Designing a minibinder against a DUF721 domain-containing protein

This site mixes greasy side chains with long, charged ones, along a helix and the loop that follows it. A binder has to cover the nonpolar surface without stranding charges or backbone polar groups away from water or a partner. The target is a DUF721 domain-containing protein from the Patescibacteria group, and the binder is a helical miniprotein of 91 residues.

Target sequence, possibly one domain of the protein: MMFSMKDLLPDSLRRAHITEQVAIVRALEGANRAIAQALPAGHGGDARAVSLREGTITVACLNSPAMHVISRKEIELVTAALREAPKADIRHVRVRLVQRLGGGDDVIE

Starting binder: SEKKRIEKLLKKIAKLRGKQLKKAEKEGDKKGIKNIKKSTINIFRLIAKKYKLPSFESFLKSVKDDAIKGSVEDFKEALAAAIKVAKFELQ

A model of the two together, with the target as the first chain:
């Protein structure tokens, strides 16, 4: 034990946080590939998986047809995300109607 | 047929998750193993709800805790049993 345990803990926690963020990015990439496969040709830009929080992937959709398609594909999205991030907590998909993709832009107060 | 597609889907998921479990086991990642098991049962539950398979869902509930706590091999056996339940229910 040449090192203080404090020195080990900060690095260990930093690496765990980075690993979690990478897993979230990979999960969203997997979900977005499944979205592209689910949407009709030419409409792949109408929805995007934008966040993973508390086991739920949020998919931002520009219109009701995209919401309808994606809401029927929960199994496919969860499976695709877990293929890329096997250990992630991913249980559900939620769809949200937005004015533009990119998250957080559908509410202006 | 639709019932064969559902059976194939369940088997495909079980195979994918089984490979991921073996990798996590070789890494010694006990938390990762638990997470993979939980999310696998959740996928099966989503399928049970989508295709209205209450016997399959009930079986998953009955074995969930033991399957998660057991070995990776016990978990794989629990999934195989669950798939048999779903197969009978689809008939």
């Amino acid at each position: 034990m040449m090192f203080s345990m404090k020195d080990l803990l900060p690095d260990s926690l930093r690496r765990a946080h980075i690993t979690e963020q990478v897993a979230i990015v990979r999960a969203l990439e997997g979900a977005n590939r499944a979205i592209a496969q689910a949407l009709p040709a030419g409409h792949g830009g109408d929805a995007r998986a934008v966040s993973l929080r508390e086991g739920t992937i949020t998919v931002a959709c520009l219109n009701s047809p995209a919401m309808h398609v994606i809401s029927r594909k929960e199994i496919e999205l969860v499976t695709a995300a877990l293929r890329e991030a096997p250990k992630a907590d991913i249980r559900h998909v939620r769809v949200r109607l937005v004015q533009r993709l990119g998250g957080g832009d559908d509410v202006i107060e | 047929s639709e019932k064969k597609r559902i059976e194939k889907l369940l088997k495909k998921i079980a195979k994918l998750r089984g490979k991921q479990l073996k990798k996590a086991e070789k890494e010694g990642d006990k938390k990762g193993i638990k997470n993979i098991k939980k999310s696998t049962i959740n996928i099966f539950r989503l399928i049970a709800k989508k295709y209205k398979l209450p016997s399959f869902e009930s079986f998953l509930k009955s074995v969930k805790d033991d399957a998660i706590k057991g070995s990776v091999e016990d978990f794989k056996e629990a999934l195989a049993a669950a798939i048999k339940v779903a197969k009978f229910e689809l008939q």

Every structure here is predicted, and every outcome is computed from those models, not measured.

At the start, the binder's first helix meets target Leu82, Arg83, Pro86 and Lys87. Its second helix runs past the target's loop at Lys87 and Arg91 and reaches the target's helix around Ile75. All mutations are in the binder, and each mutant is made from, and compared with, the best design so far.

1. Q: What do I13W and R17G in the first helix do alongside R45D in the second? A: The mutant ranks worse. Originally, binder Arg17 lies against target Leu82 and hydrogen bonds to the target's Pro86 backbone, Ile13 grazes target Thr79, and Arg45 has no steady partner. The mutant cannot be placed reliably on the target. Glycine removes the arginine side chain and may loosen the helix, but any of the three mutations could contribute.

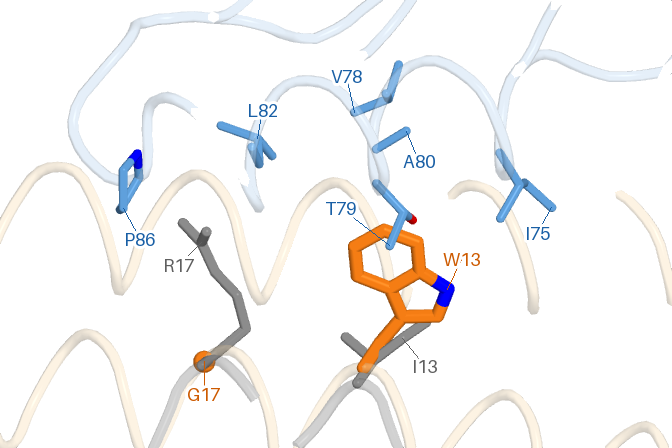
R17G and I13W overlaid on the earlier pose near target Thr79, Leu82 and Pro86, with old side chains gray, new ones orange and target residues blue. In every panel, a dashed line is a polar contact in that particular model; a bond that most other predictions lack is treated as absent in the text.

2. Q: How does the combination E25K, G32S and I43L fare? A: It is predicted to be harmful. In the starting binder, Ile43 on the second helix rests against target Leu82, Gly32 brushes target Lys87, and Glu25 makes no lasting contact. With no dependable model of the new complex, the contacts do not reveal which mutation matters.

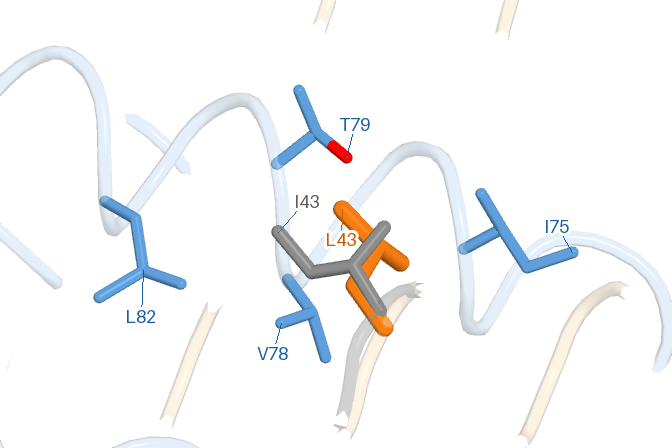
I43L superimposed on the earlier pose, with target Ile75, Val78, Thr79 and Leu82.

3. Q: What happens with R17K alone? A: This ranks worse. Lysine keeps the positive charge but lacks arginine's flat, branched tip with its several hydrogen bond donors. The new binding arrangement is uncertain, though the result suggests that charge alone cannot replace the contacts with target Leu82 and the Pro86 backbone.

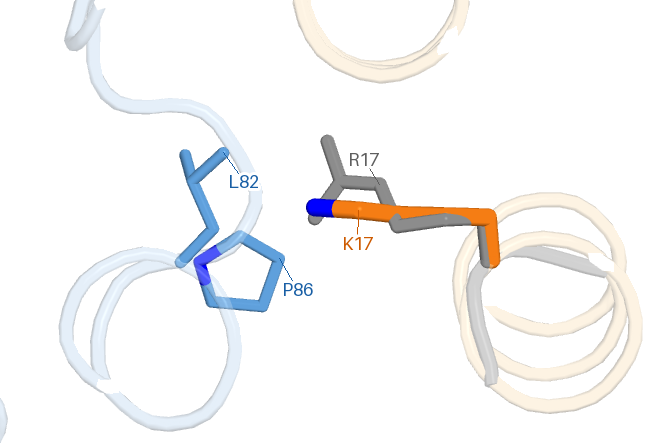
R17K laid onto the earlier pose beside target Leu82 and Pro86.

4. Q: And an aromatic ring at that position, R17Y? A: Tyrosine is predicted to be harmful. It could in principle cover target Leu82 and donate a hydrogen bond, but no reliable complex emerges. Taken with the lysine result, this may mean that arginine's reach and donor geometry both matter at the target's Pro86 backbone.

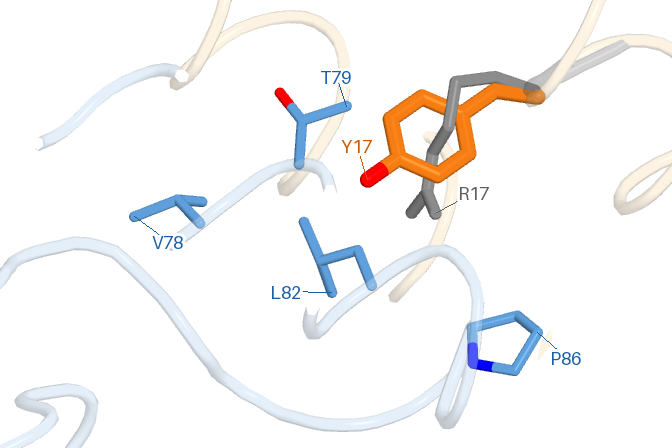
R17Y set on the earlier pose among target Val78, Thr79, Leu82 and Pro86.

5. Q: What is the effect of L16V in the first helix? A: The design ranks worse. Binder Leu16 leans on target Arg83, whose long stem offers nonpolar surface. Valine is shorter and branches next to the backbone, which suits helices less well. Either could explain the result, although the mutant's placement is too uncertain to tell.

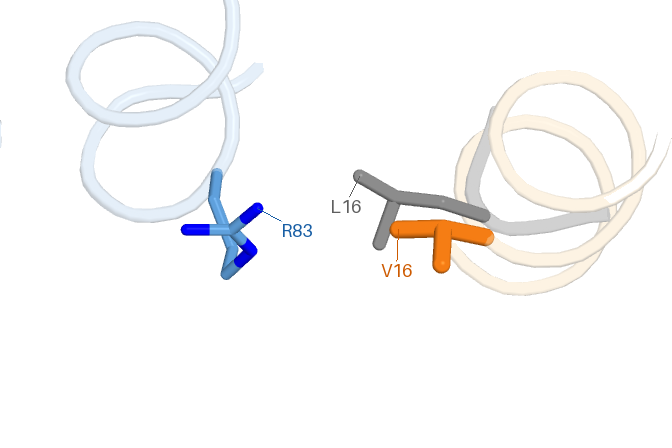
L16V beside target Arg83.

6. Q: How do I13E, E27T and N42M perform together? A: They are predicted to be harmful. Beforehand, binder Glu27 forms a salt bridge with target Lys87, Asn42 touches target Arg91 and hydrogen bonds to its backbone, and Ile13 just reaches target Thr79. Threonine lacks the charge and methionine lacks the amide, so two polar links are plausibly lost. No trustworthy pose confirms this, and the effects cannot be separated.

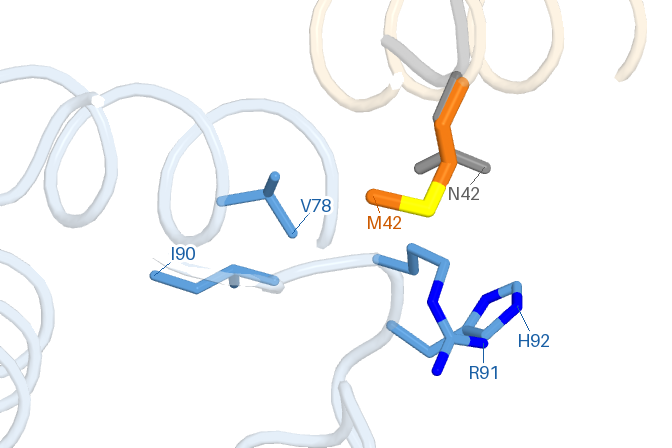
N42M overlaid on the earlier pose near target Ile90, Arg91 and His92.

7. Q: What does I36Q do in the second helix? A: It ranks worse. Binder Ile36 nestles against target Pro86 and Lys87, while the glutamine mutant has no well-defined docking position. A likely reason is that a proline ring and a lysine stem suit a hydrocarbon neighbor better than an amide that needs hydrogen bonds.

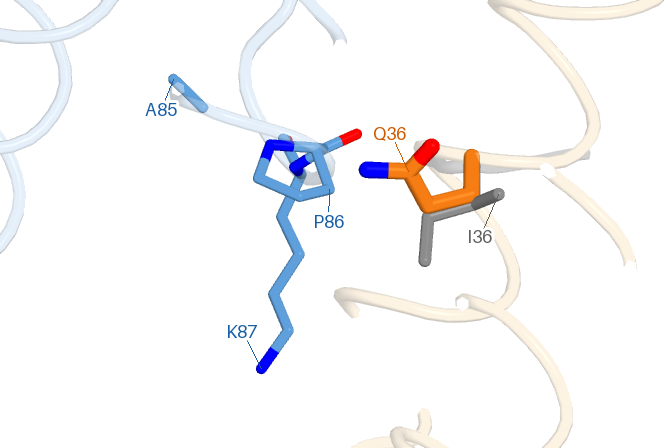
I36Q placed on the earlier pose with target Ala85, Pro86 and Lys87.

8. Q: What comes of S39M, N42Q and I43N, all in the second helix? A: The set is predicted to be harmful. Binder Ser39 and Ile43 both touch target Leu82, and Asn42 bonds to the backbone of target Arg91. The mutations add bulk, lengthen the amide's reach and put a polar group by a greasy patch. Any might disturb the fit, but the mutant's contacts remain unresolved.

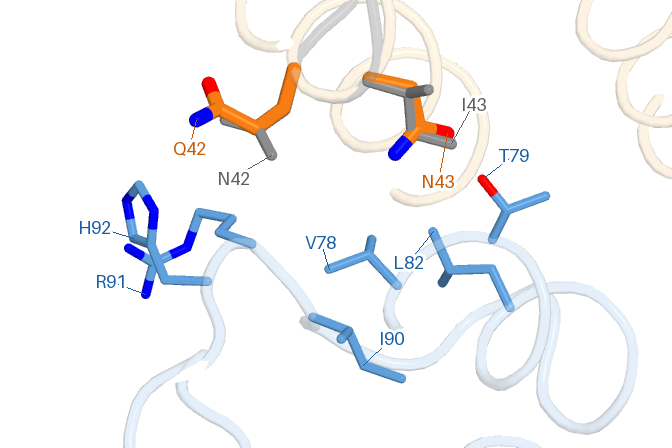
I43N and N42Q superimposed on the earlier pose near target Val78, Leu82 and Arg91.

9. Q: Where does a mutant with L16E, I43L and I47V rank? A: About level, so the combination is predicted to be harmless, though it is not carried forward. The original binder residues touch target Arg83, Leu82 and Ile75, respectively. Their replacements cannot be positioned with confidence, and the tie could reflect either small effects or opposing ones.

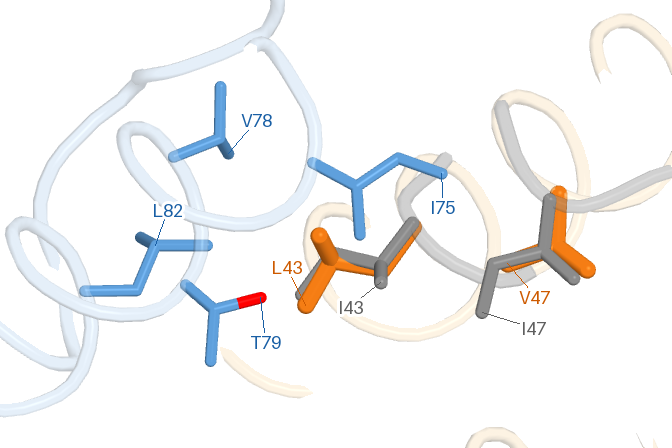
I43L and I47V with target Ile75, Val78, Thr79 and Leu82.

10. Q: What about exchanging leucine for its isomer, L16I? A: The mutant ranks worse. The side chain that lay against target Arg83 keeps its size and greasiness, yet no convincing complex results. Isoleucine shares valine's branching near the backbone, which suggests that shape or helix preference matters here.

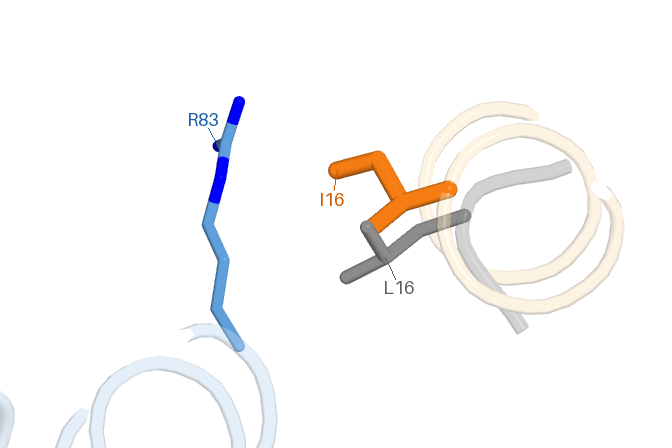
L16I next to target Arg83.

11. Q: How does the binder respond to L16P, R17F and G32D? A: The trio is predicted to be harmful. It replaces the binder's Leu16 against target Arg83, its Arg17 against target Leu82 and Pro86, and its Gly32 near target Lys87. Proline tends to disrupt helices, and a phenylalanine side chain cannot donate arginine's hydrogen bond. Both are possible causes, with no reliable pose to check them against.

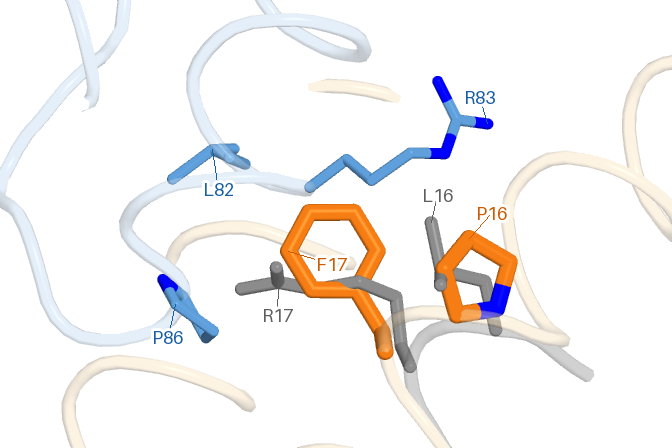
R17F and L16P laid onto the earlier pose by target Leu82, Arg83 and Pro86.

12. Q: What does Q20F do in the first helix? A: It is predicted to be helpful, and this mutant becomes the best design so far. Binder Gln20 touched target Pro86 and hydrogen bonded to the target's Leu82 backbone. Phe20 gives up that bond and lies against both Arg83 and Pro86 of the target, while binder Asp29 stops packing against target Lys87. Covering the arginine and proline with a broad ring apparently outweighs those losses.

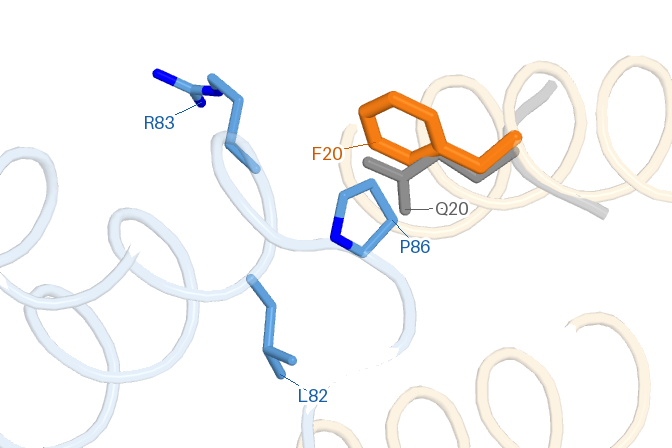
Q20F with target Leu82, Arg83 and Pro86.

13. Q: With Phe20 in place, what follows from N35K in the second helix? A: The mutant ranks far worse. Binder Asn35 sits against target Lys87 and hydrogen bonds to its backbone, whereas the mutant has no dependable placement. Lysine probably overshoots that short link, and it may also repel the target's lysine.

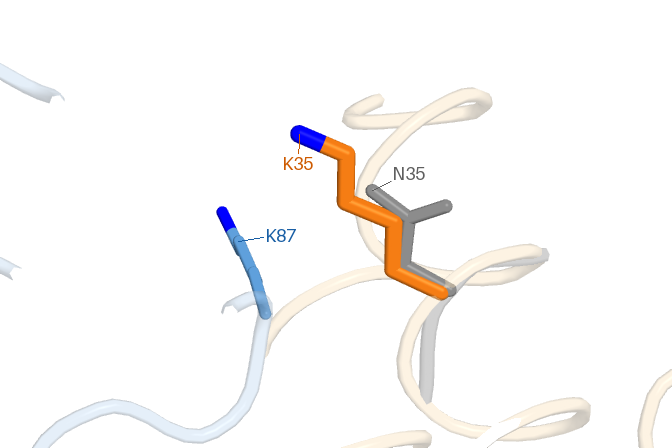
N35K overlaid on the earlier pose beside target Lys87.

14. Q: How does N42W fare, two turns along the same helix? A: It is predicted to be very harmful. Binder Asn42 contacts target Arg91 and uses its small amide to bond to the backbone there. The tryptophan mutant's contacts are uncertain, but its large rings seem unlikely to reproduce that close polar fit.

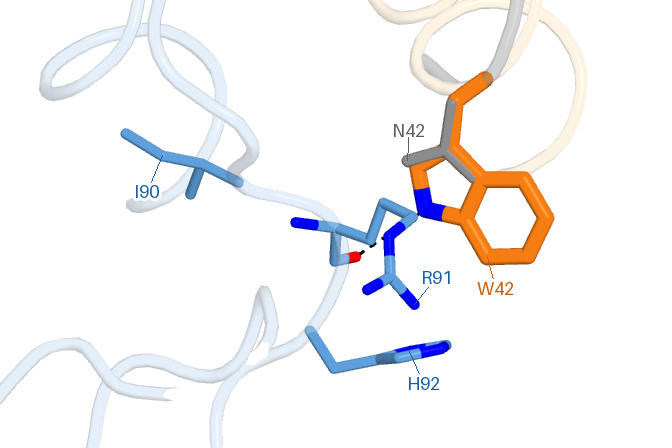
N42W near target Ile90, Arg91 and His92.

15. Q: What is the effect of L16E as a single mutation? A: It ranks better and is kept along with Phe20. Like leucine, binder Glu16 rests against target Arg83, and it adds a salt bridge to that residue. The gain plausibly comes from pairing charges while avoiding the early branching of valine and isoleucine. Mutant 9 also carried L16E and only tied, but it had two other mutations and lacked Phe20.

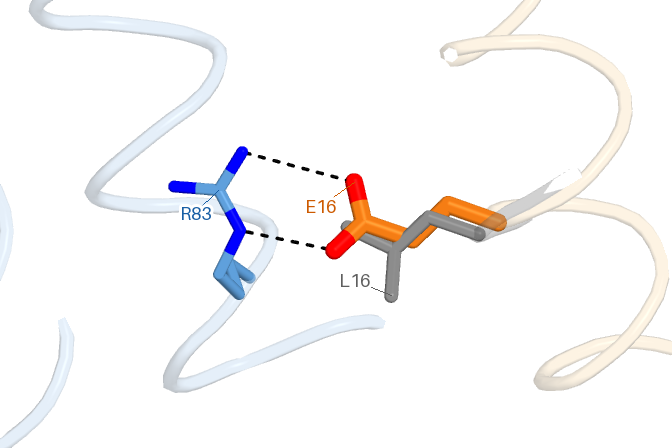
L16E alongside target Arg83.

16. Q: What happens when I43L accompanies K52G in a loop and F59A in the third helix? A: The mutant ranks far better, and all three mutations are carried forward. Binder Ile43 touched target Leu82, whereas Leu43 settles against target Val78 and Thr79. Binder positions 52 and 59 have no steady target contact before or after. Elsewhere, binder Arg17 regains its packing against target Leu82, and binder Lys12 comes near the like charge of target Arg83. Leucine may fit the target's helix better in this setting, but it cannot take sole credit: mutants 2 and 9 contained it without improving, and the other two mutations could act through the binder's fold.

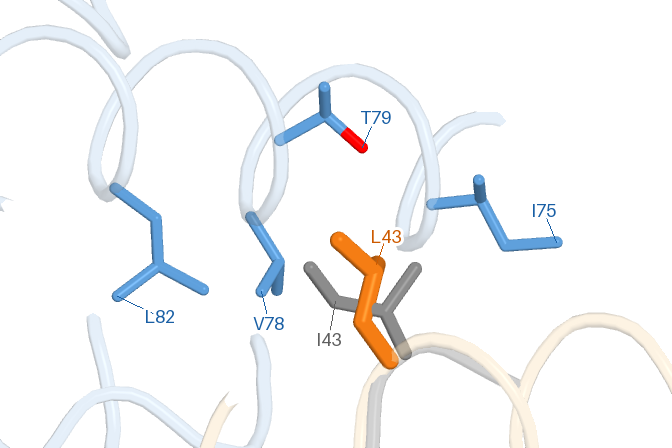
I43L among target Ile75, Val78, Thr79 and Leu82.

17. Q: How do E16V, E27D and I36F work out together? A: They are predicted to be strongly harmful and are not kept. Before the change, binder Glu16 and Glu27 form salt bridges with target Arg83 and Lys87, respectively, and Ile36 lies along that same lysine. Valine removes one charge, aspartate shortens the reach of another, and phenylalanine may crowd the target's loop. The mutant cannot be docked reliably, so the share of each is unknown.

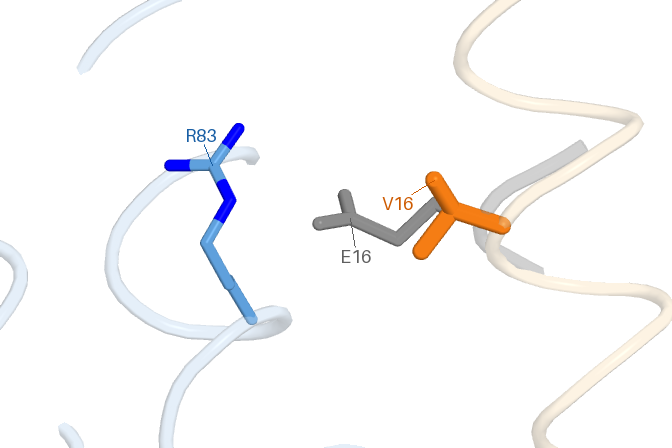
E16V superimposed on the earlier pose near target Arg83.

The best design overall is mutant 16, which carries L16E, Q20F, I43L, K52G and F59A. It ranks far better than the starting design, and its interface is predicted with confidence.

Final binder: SEKKRIEKLLKKIAKERGKFLKKAEKEGDKKGIKNIKKSTINLFRLIAKKYGLPSFESALKSVKDDAIKGSVEDFKEALAAAIKVAKFELQ

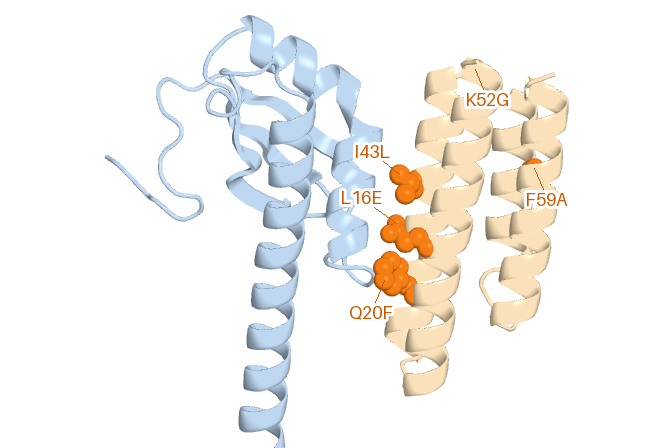
The final complex, with the target pale blue, the binder pale orange and the side chains that differ from the start as orange spheres.

On the binder's first helix, the predictions favor glutamate at 16 to pair with target Arg83, and phenylalanine at 20 to cover target Arg83 and Pro86. They prefer arginine at 17, which in the final model bonds to the backbones of target Leu82 and Pro86. Binder Glu27 and nearby Asp29 supply acidic partners for target Lys87, although neither is tested alone.

On the second helix, the predictions favor asparagines at 35 and 42 for the backbones of target Lys87 and Arg91, and nonpolar Ile36 against target Lys87. The target's helix is covered mostly by aliphatic side chains: binder Leu43 meets its Val78 and Thr79, binder Leu46 its Glu74 and Val78, and binder Ile47 and Lys50 its Ile75. The binder's small Ser39 sits against target Leu82. Support for Leu43 comes only in company with Gly52 and Ala59.

The predictions most clearly disfavor lysine at binder position 35 and tryptophan at 42. They also argue against valine or isoleucine at 16, lysine or tyrosine at 17, and glutamine at 36. Overall, they favor a binder that covers the target's nonpolar surface, offers acids to Arg83 and Lys87, and keeps short amides against its exposed loop backbone.